# A minibinder against a CAP domain from Psychromarinibacter

A histidine in a surface loop marks this site on a CAP domain-containing protein from Psychromarinibacter. Beside it lie the edge of a beta strand and a short stretch of helix. All structures and binding outcomes described here were computational predictions, not measurements, and would need confirming by experiment.

Target sequence: MHRRALLTAALAVVATPAAAQETCPRPDGGDAAAEALLDGTNALRRGRGLPALSVSGPLKRAAQRHSCHMARSGRMSHTGRGGSTVGDRATAAGYRWRFIAENVAEGYPTAEAVLDGWQGSSGHRANLLAPEARDIGIGLAEGDGRRYWTMVLGAPRG

Starting binder, 76 residues: MRRVRIRFRRGGRRRVLVIEAEPPEGDPELAREFEELFEAIERNPSPRNLRKFEEFLRRASDRPDFNYRYYEEDEE

A model of the two together, with the target as the first chain:
Amino acid sequence: MHRRALLTAALAVVATPAAAQETCPRPDGGDAAAEALLDGTNALRRGRGLPALSVSGPLKRAAQRHSCHMARSGRMSHTGRGGSTVGDRATAAGYRWRFIAENVAEGYPTAEAVLDGWQGSSGHRANLLAPEARDIGIGLAEGDGRRYWTMVLGAPRG
Amino acid sequence: MRRVRIRFRRGGRRRVLVIEAEPPEGDPELAREFEELFEAIERNPSPRNLRKFEEFLRRASDRPDFNYRYYEEDEE
């Protein structure tokens, strides 16, 4: 417990055995939905003169695992498996970050709906439009008929 | 948007972890706790205050109106 409290983002990785990873397949149409969310996000960023985000394999894995965790637990949260933060999860996936942010959502059926919801929330919108962000990963899972969306935005350490 | 800066060392270099968040909308008591906690950490980023902050983040993390982000800066 103390390790996570003292390991906020800067120093440590939550060691998760590979066999206990919470990955799962995306729902039907989930790849297209994730692509639509990426494209919509980059359209918003382009409209504000911000650089487009590039997909990062590590961030995509971290985001997908977190969506799977939320779908299995039935609970939307920024807190992940083992009490992990988004920074812990990105680091565990091999992403060495100097900037990390996360938007999560549950219950939206489409990329357009979730993006609209995030734009209507100042904190979520600030993450979508973060000038520091360079890379993105999107996760999408389904549990009990509900979609759980995760977007991780990051910039790599030097 | 509230910002707190936490100084630490990695590899002999001085670093700053910056945490940014907005108070959760729609719950005035939780928003007050948020503000008090950010002020306390800014004044004294002790292990106890950082633990309280992490516990608050876990409690607030289920809210659809709460978000936060991290980034690191070089201090020198």
């Amino acid at each position: 417990m103390h390790r996570r409290a003292l390991l906020t983002a800067a120093l440590a990785v939550v060691a998760t055995p590979a066999a206990a990873q919470e990955t799962c397949p995306r729902p039907d149409g989930g790849d297209a939905a994730a692509e639509a969310l990426l494209d919509g996000t980059n359209a918003l960023r382009r409209g504000r003169g911000l650089p487009a985000l590039s997909v990062s394999g590590p961030l995509k894995r971290a985001a997908q695992r977190h969506s799977c965790h939320m779908a299995r637990s039935g609970r939307m949260s920024h807190t992940g498996r083992g009490g992990s933060t988004v920074g812990d999860r990105a680091t565990a996936a091999g992403y060495r970050w100097r900037f990390i942010a996360e938007n999560v959502a549950e219950g939206y059926p489409t990329a357009e709906a979730v993006l609209d919801g995030w734009q209507g929330s100042s904190g979520h919108r600030a993450n979508l439009l973060a000038p520091e962000a360079r890379d993105i990963g999107i996760g999408l899972a389904e549990g009990d008929g509900r979609r759980y969306w995760t977007m991780v935005l990051g910039a790599p350490r030097g | 948007m509230r910002r707190v800066r936490i100084r630490f060392r990695r590899g002999g270099r001085r670093r700053v972890l910056v945490i940014e968040a907005e108070p959760p909308e729609g719950d005035p008591e939780l928003a007050r706790e948020f503000e008090e906690l950010f002020e306390a950490i800014e004044r004294n980023p002790s292990p106890r205050n950082l633990r309280k902050f992490e516990e608050f983040l876990r409690r607030a993390s289920d809210r659809p109106d709460f978000n936060y982000r991290y980034y690191e800066e070089d201090e020198e």

In the starting model, the binder's third strand paired with the target's strand at R98 and I100, while its second helix and the following loop met the histidine, H78. Every substitution was made in the binder, and each mutant was compared with its parent, the best design up to that point.

## The second helix and first strand

The first mutant changed R to T at position 58, in the second helix, where the arginine only grazed target T79. It scored level with the parent and was not kept. Threonine grazed T79 too, suggesting that the long, charged side chain had contributed little.

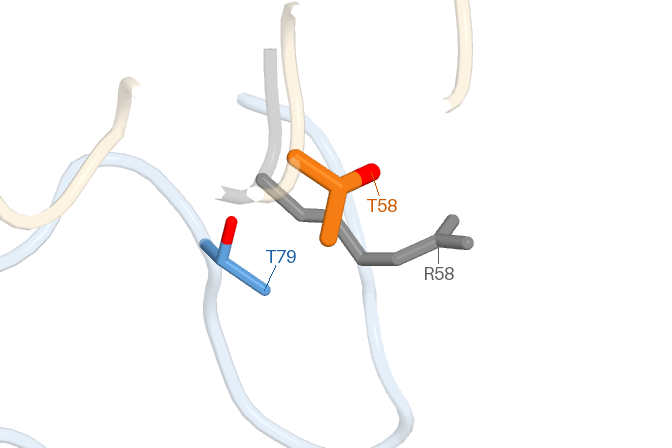
R to T at position 58 near target T79, with the old side chain gray, the new one orange and target residues blue. Dashes in these pictures mark polar contacts in a single prediction; a bond that most other predictions lack is treated as absent in the text.

Next came R to L at position 9, in the first strand, and S to W at position 61, in the second helix. R9 brushed target L11, while S61 rested against target H78 and shared a backbone hydrogen bond with it. The mutant was a poorer predicted binder and could not be placed reliably on the target. Tryptophan may have been too bulky beside H78, although the two effects were not separated.

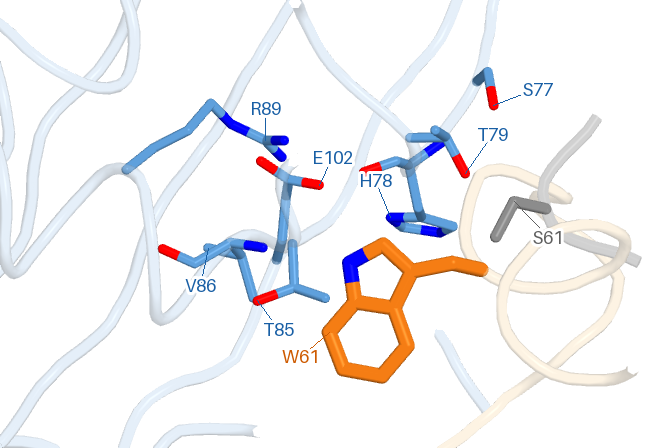
S to W at position 61, overlaid on the parent's pose, near target S77, H78 and T79.

## The third strand and its approach loop

P to Y at position 47 was combined with R to W at position 69. P47, in the second helix, had no lasting target contact; R69, in the third strand, lay against target F99, A101 and A126 and hydrogen-bonded to N127. This mutant scored below the parent, and its binding mode was uncertain. A rigid indole probably could not reproduce arginine's pairing of a flexible stem with a polar tip, though losing the proline may also have mattered.

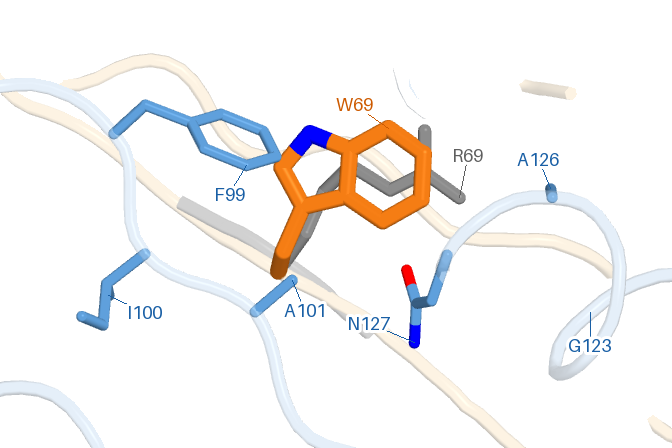
R to W at position 69, with target F99, A101, A126 and N127.

R to E at position 69 altered the same residue on its own. The substitution was predicted to destabilize the complex, and no dependable arrangement emerged. Glutamate is shorter, oppositely charged and unable to donate hydrogen bonds, so arginine's reach, charge or donor groups apparently mattered here.

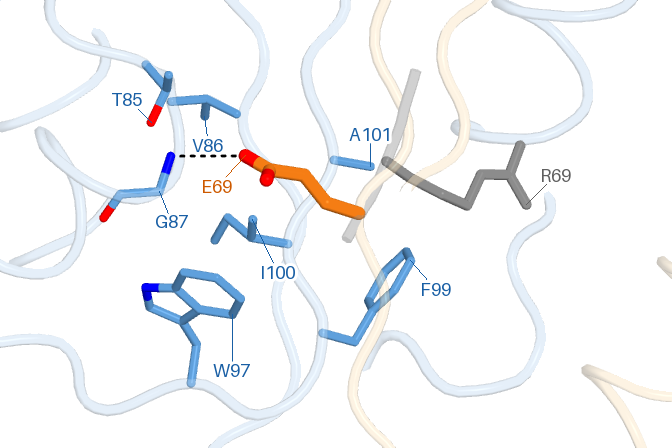
R to E at position 69, with target W97, F99, I100 and A101.

Another mutant joined R to A at position 10 with F to M at position 66. R10, in the first strand, hydrogen-bonded to the backbone of target A10 but sat near the like charge of R157. F66, in the loop before the third strand, bonded through its backbone to target H78. The pair scored below the parent and left the docking unresolved. Methionine has the same backbone groups, so any harm at 66 may have come through the loop's shape.

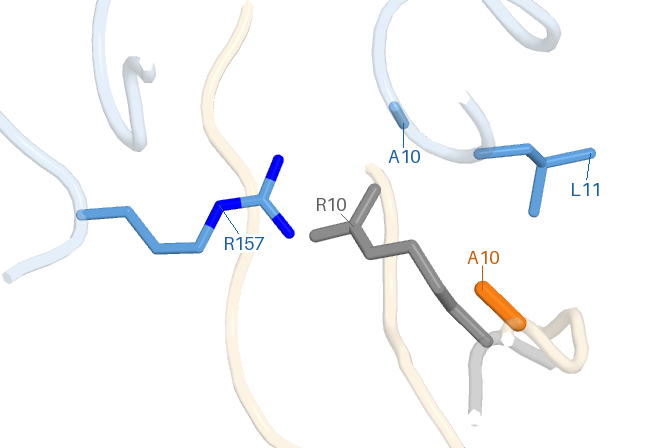
R to A at position 10, with target A10, L11 and R157.

F to N at position 66 changed that loop residue again, alongside E to H at position 72. E72, in the third strand, paired with the backbone of target R98 and formed a salt bridge with R157. The result was a poorer predicted binder with no trustworthy placement. Histidine could not supply the negative charge for the bridge, a plausible cost that could not be distinguished from loss of the aromatic ring at 66.

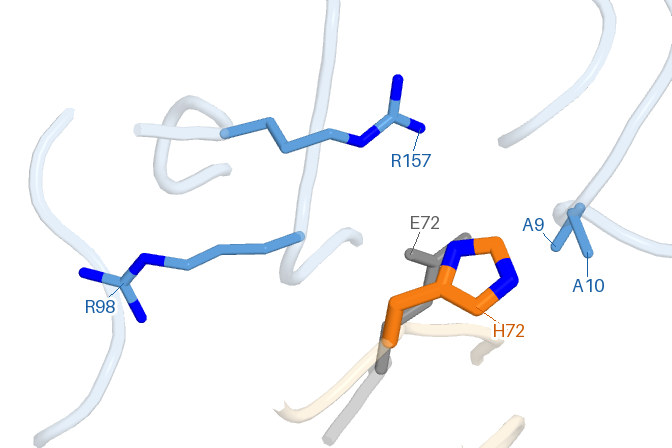
E to H at position 72, overlaid on the parent's pose, with target R98 and R157.

## Around the H78 loop

R to N at position 10 came with E to L at position 54. Both old residues reached the target's N-terminal segment, R10 at A10 and E54, from the second helix, through packing and a hydrogen bond to the backbone of A5. The predicted binding was essentially unchanged, and the parent stayed. In a shifted pose, N10 skimmed target R157, L54 made no persistent contact, and binder D62 gained a salt bridge with target R75. The lost N-terminal contacts were apparently dispensable or compensated.

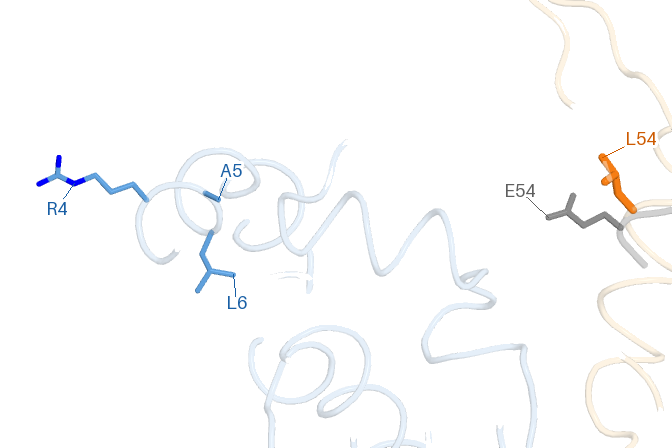
E to L at position 54, with target R4, A5 and L6.

S to P at position 61 was paired with R to K at position 63. The serine bonded to target H78, while the arginine, in the adjoining loop, lightly touched M76. This mutant scored about the same as the parent and was set aside. Neither new residue held a target contact, but the binder moved, its R10 forming a salt bridge with target D88 and its R15 meeting W97. These gains may have offset the lost bond to H78.

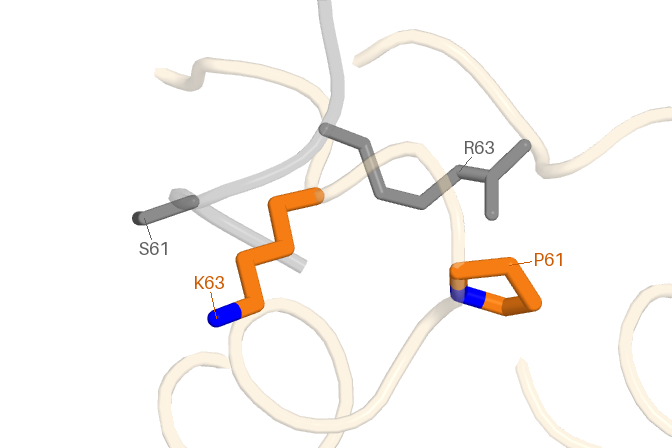
S to P at position 61 and R to K at position 63, with the old binder overlaid on the new pose and no target residue near enough to draw.

Two loop substitutions followed, G to E at position 11 and N to T at position 67. G11 had no regular target contact; N67 hydrogen-bonded to target H78 and N103 and lay against G123. The mutant was a far better predicted binder and became the parent. T67 kept the bond to H78, bonded to N127 and the backbone of E102 in place of N103, and nestled against G123 and H124. Threonine's hydroxyl and methyl groups seemed well matched to this small, polar recess. E11 made no steady contact, but an indirect contribution remained possible, and binder E25 also gained a bond to target S122.

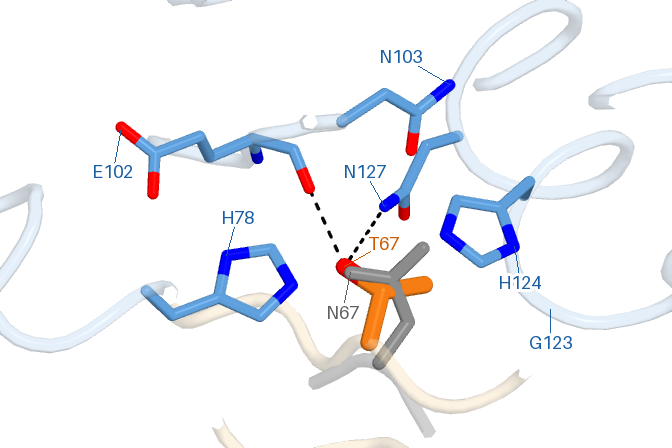
N to T at position 67, with target H78, E102, N103, G123, H124 and N127.

D to S at position 62 was then made with Y to I at position 71. D62, in the second helix, hydrogen-bonded to target S77, and Y71, in the third strand, rested on target F99. Together they were predicted to stabilize the complex, and both were carried forward. S62 bonded to R75 and the backbone of M76 as well as S77, while I71 preserved the contact with F99. A small hydroxyl may have fitted the loop better, and beta-branched isoleucine generally suits a strand; either could explain the gain.

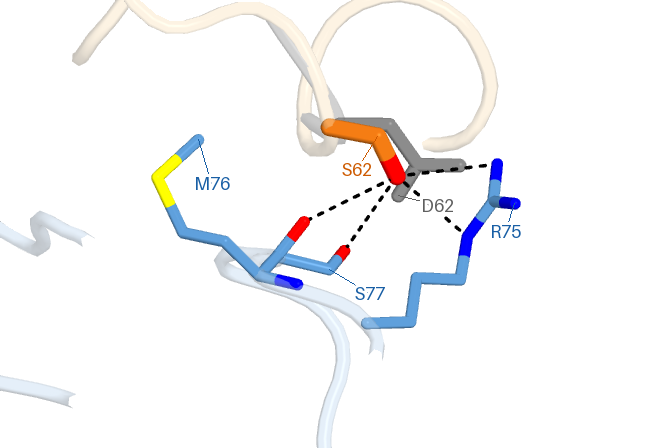
D to S at position 62, with target R75, M76 and S77.

## The margins of the interface

R to Y at position 7, in the first strand, accompanied F to M at position 53, in the second helix. Neither original residue consistently touched the target. The mutant scored far below the parent. The new residues also lacked stable contacts, but the pose shifted and binder S62 lost its bonds to target M76 and S77. A disturbance of the binder's own packing was one possible cause.

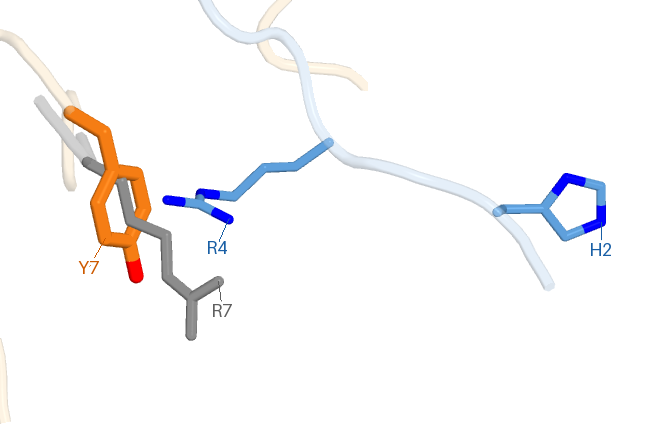
R to Y at position 7, with target H2 and R4.

R to Y at position 51 and E to M at position 54 replaced two charged helix residues, neither steadily in contact with the target in this parent. The mutant was a much poorer predicted binder. Y51 and M54 found no lasting partners, the binder moved, and S62 again lost its bonds to target M76 and S77. Contacts at the substituted positions did not explain the decline.

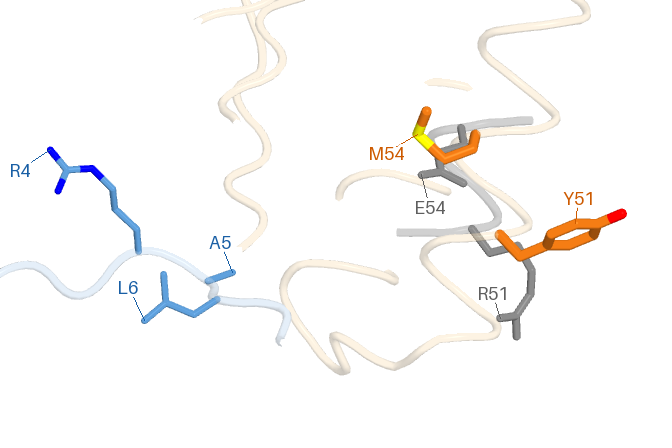
E to M at position 54 and R to Y at position 51, with target R4, A5 and L6.

## The W97 patch and the neighboring strand and loop

Y to M at position 70 was a single substitution in the third strand. The tyrosine lay against target V86, W97 and I100 and paired with the backbone of I100. Methionine scored above it, and this mutant became the parent. M70 retained the backbone pairing and the packing with W97 and I100, though not V86. Because the gain came without added contacts, a flexible nonpolar chain probably fitted the patch more comfortably than a rigid ring.

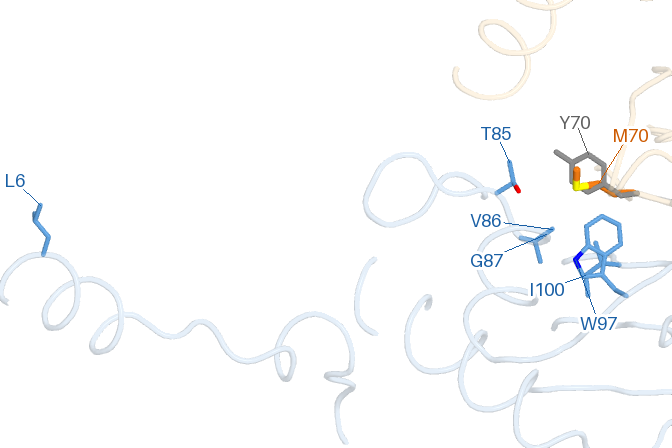
Y to M at position 70, with target V86, W97 and I100.

L to R at position 17, in the second strand, was combined with G to S at position 26, in a loop. L17 leaned on target W97, and G26 had no sustained contact. Predicted stability hardly moved, so neither was retained. R17 only skimmed W97, S26 stayed clear, and binder E72 picked up contact with W97. The leucine's contribution seemed modest or replaceable.

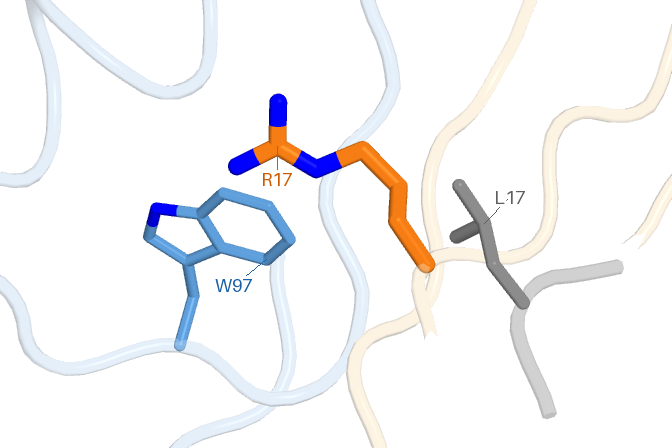
L to R at position 17, with target W97.

L to M at position 17 came with R to N at position 69. L17 touched target W97, while R69 now lay on F99 and A101 and bonded to N127 and the backbone of A126. These substitutions were predicted to destabilize the complex severely. N69 kept F99, A101 and N127 but lost A126. In a shifted pose, M17 paired with the backbone of target L7, and binder T67 lost its bonds to H78 and E102. Asparagine may have been too short to hold the original arrangement, though M17 could have shared the blame.

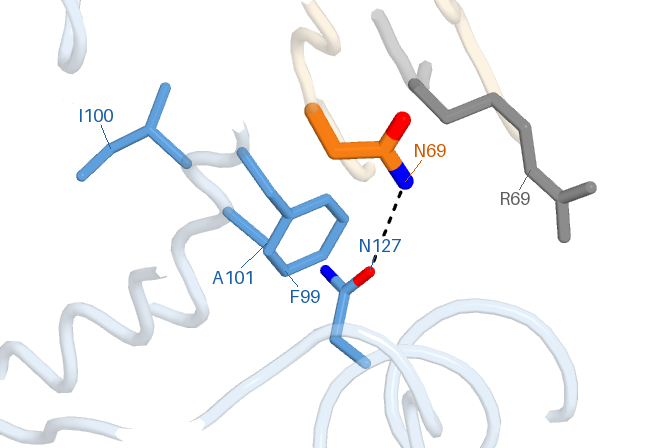
R to N at position 69, with the old binder overlaid on the new pose, near target F99, A101 and N127.

F to L at position 66 and R to K at position 69 changed the residues that bonded to target H78 and to A126 and N127, respectively. This mutant scored far below the parent, and its position on the target was indeterminate. Lysine kept the charge but lacked arginine's flat, multiply bonding tip. Charge alone may therefore have been insufficient, although leucine could also have reshaped the loop.

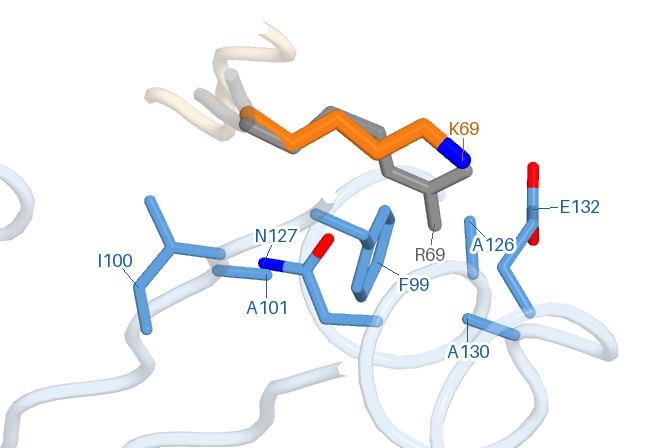
R to K at position 69, overlaid on the parent's pose, with target F99, A101, A126 and N127.

S to H at position 61 and Y to H at position 68, in the loop, replaced residues that both rested against target H78. The mutant was a far poorer predicted binder. H61 kept the H78 contacts and added a backbone bond to S77, but H68 left H78 and only brushed A101, E102 and N127. Binder S62 lost its bond to S77. The tyrosine's packing may have been the greater loss, though neither change was tested alone.

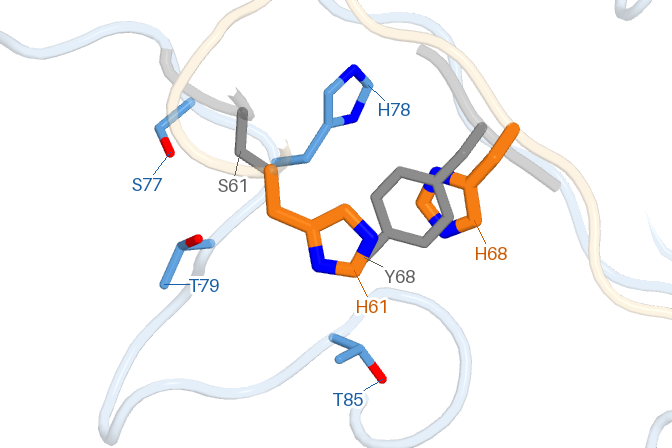
S to H at position 61 and Y to H at position 68, with target S77, H78 and T79.

M to W at position 70 was paired with E to S at position 72. M70 lay against target W97 and I100, and E72 paired with R98 and bridged to R157. The mutant scored far below the parent and gave no credible docking. Tryptophan may have crowded a patch where methionine had outperformed tyrosine, while serine removed the salt bridge's negative charge.

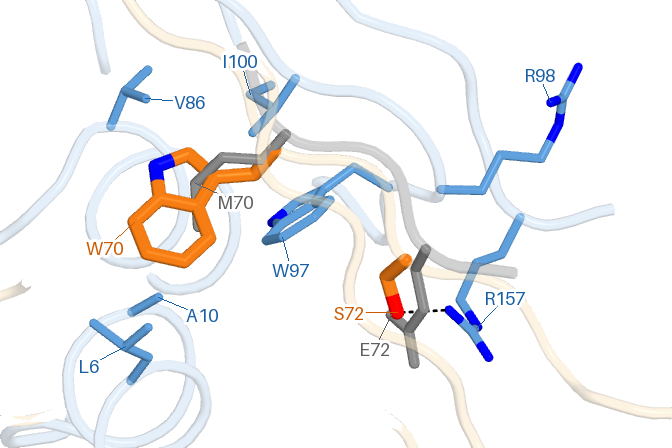
M to W at position 70 and E to S at position 72, with target W97, R98, I100 and R157.

## What the target wants from a binder

The best design carried G to E at position 11, D to S at 62, N to T at 67, Y to M at 70 and Y to I at 71. It was a far better predicted binder than the starting design, with a confidently modelled interface.

Final binder: MRRVRIRFRREGRRRVLVIEAEPPEGDPELAREFEELFEAIERNPSPRNLRKFEEFLRRASSRPDFTYRMIEEDEE

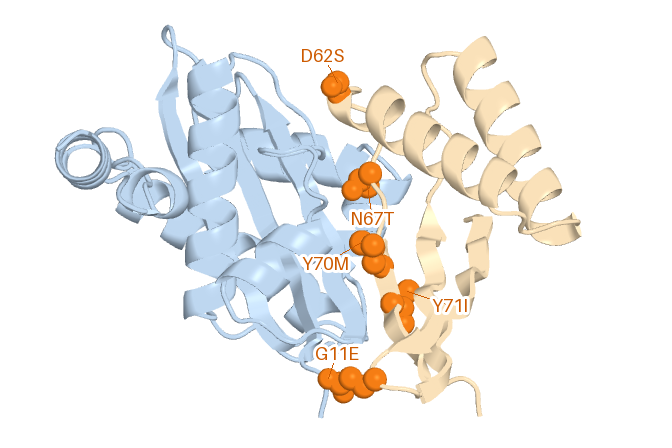
The final complex, with the target pale blue, the binder pale orange and side chains that differ from the start as orange spheres.

The predictions favored an interface carried by binder positions 61, 62 and 66 to 72. Along the target's strand, they favored arginine at 69 reaching across F99 and A101 to A126 and N127, flexible methionine at 70 against W97 and I100, a hydrophobic residue at 71 on F99, and glutamate at 72 opposite R157. Around target H78, they favored small hydroxyl-bearing residues at 61, 62 and 67, with aromatic residues retained at 66 and 68. Only the preferences for arginine over glutamate at 69 and methionine over tyrosine at 70 rested on single substitutions; the others were inferred from pairs.

The models argued against replacing R69, even with lysine, against removing the charge at 72, and against large rings at 61 or tryptophan at 70. They also counseled care at positions without direct target contacts, since paired changes at 7 and 53, and at 51 and 54, sharply weakened predicted binding.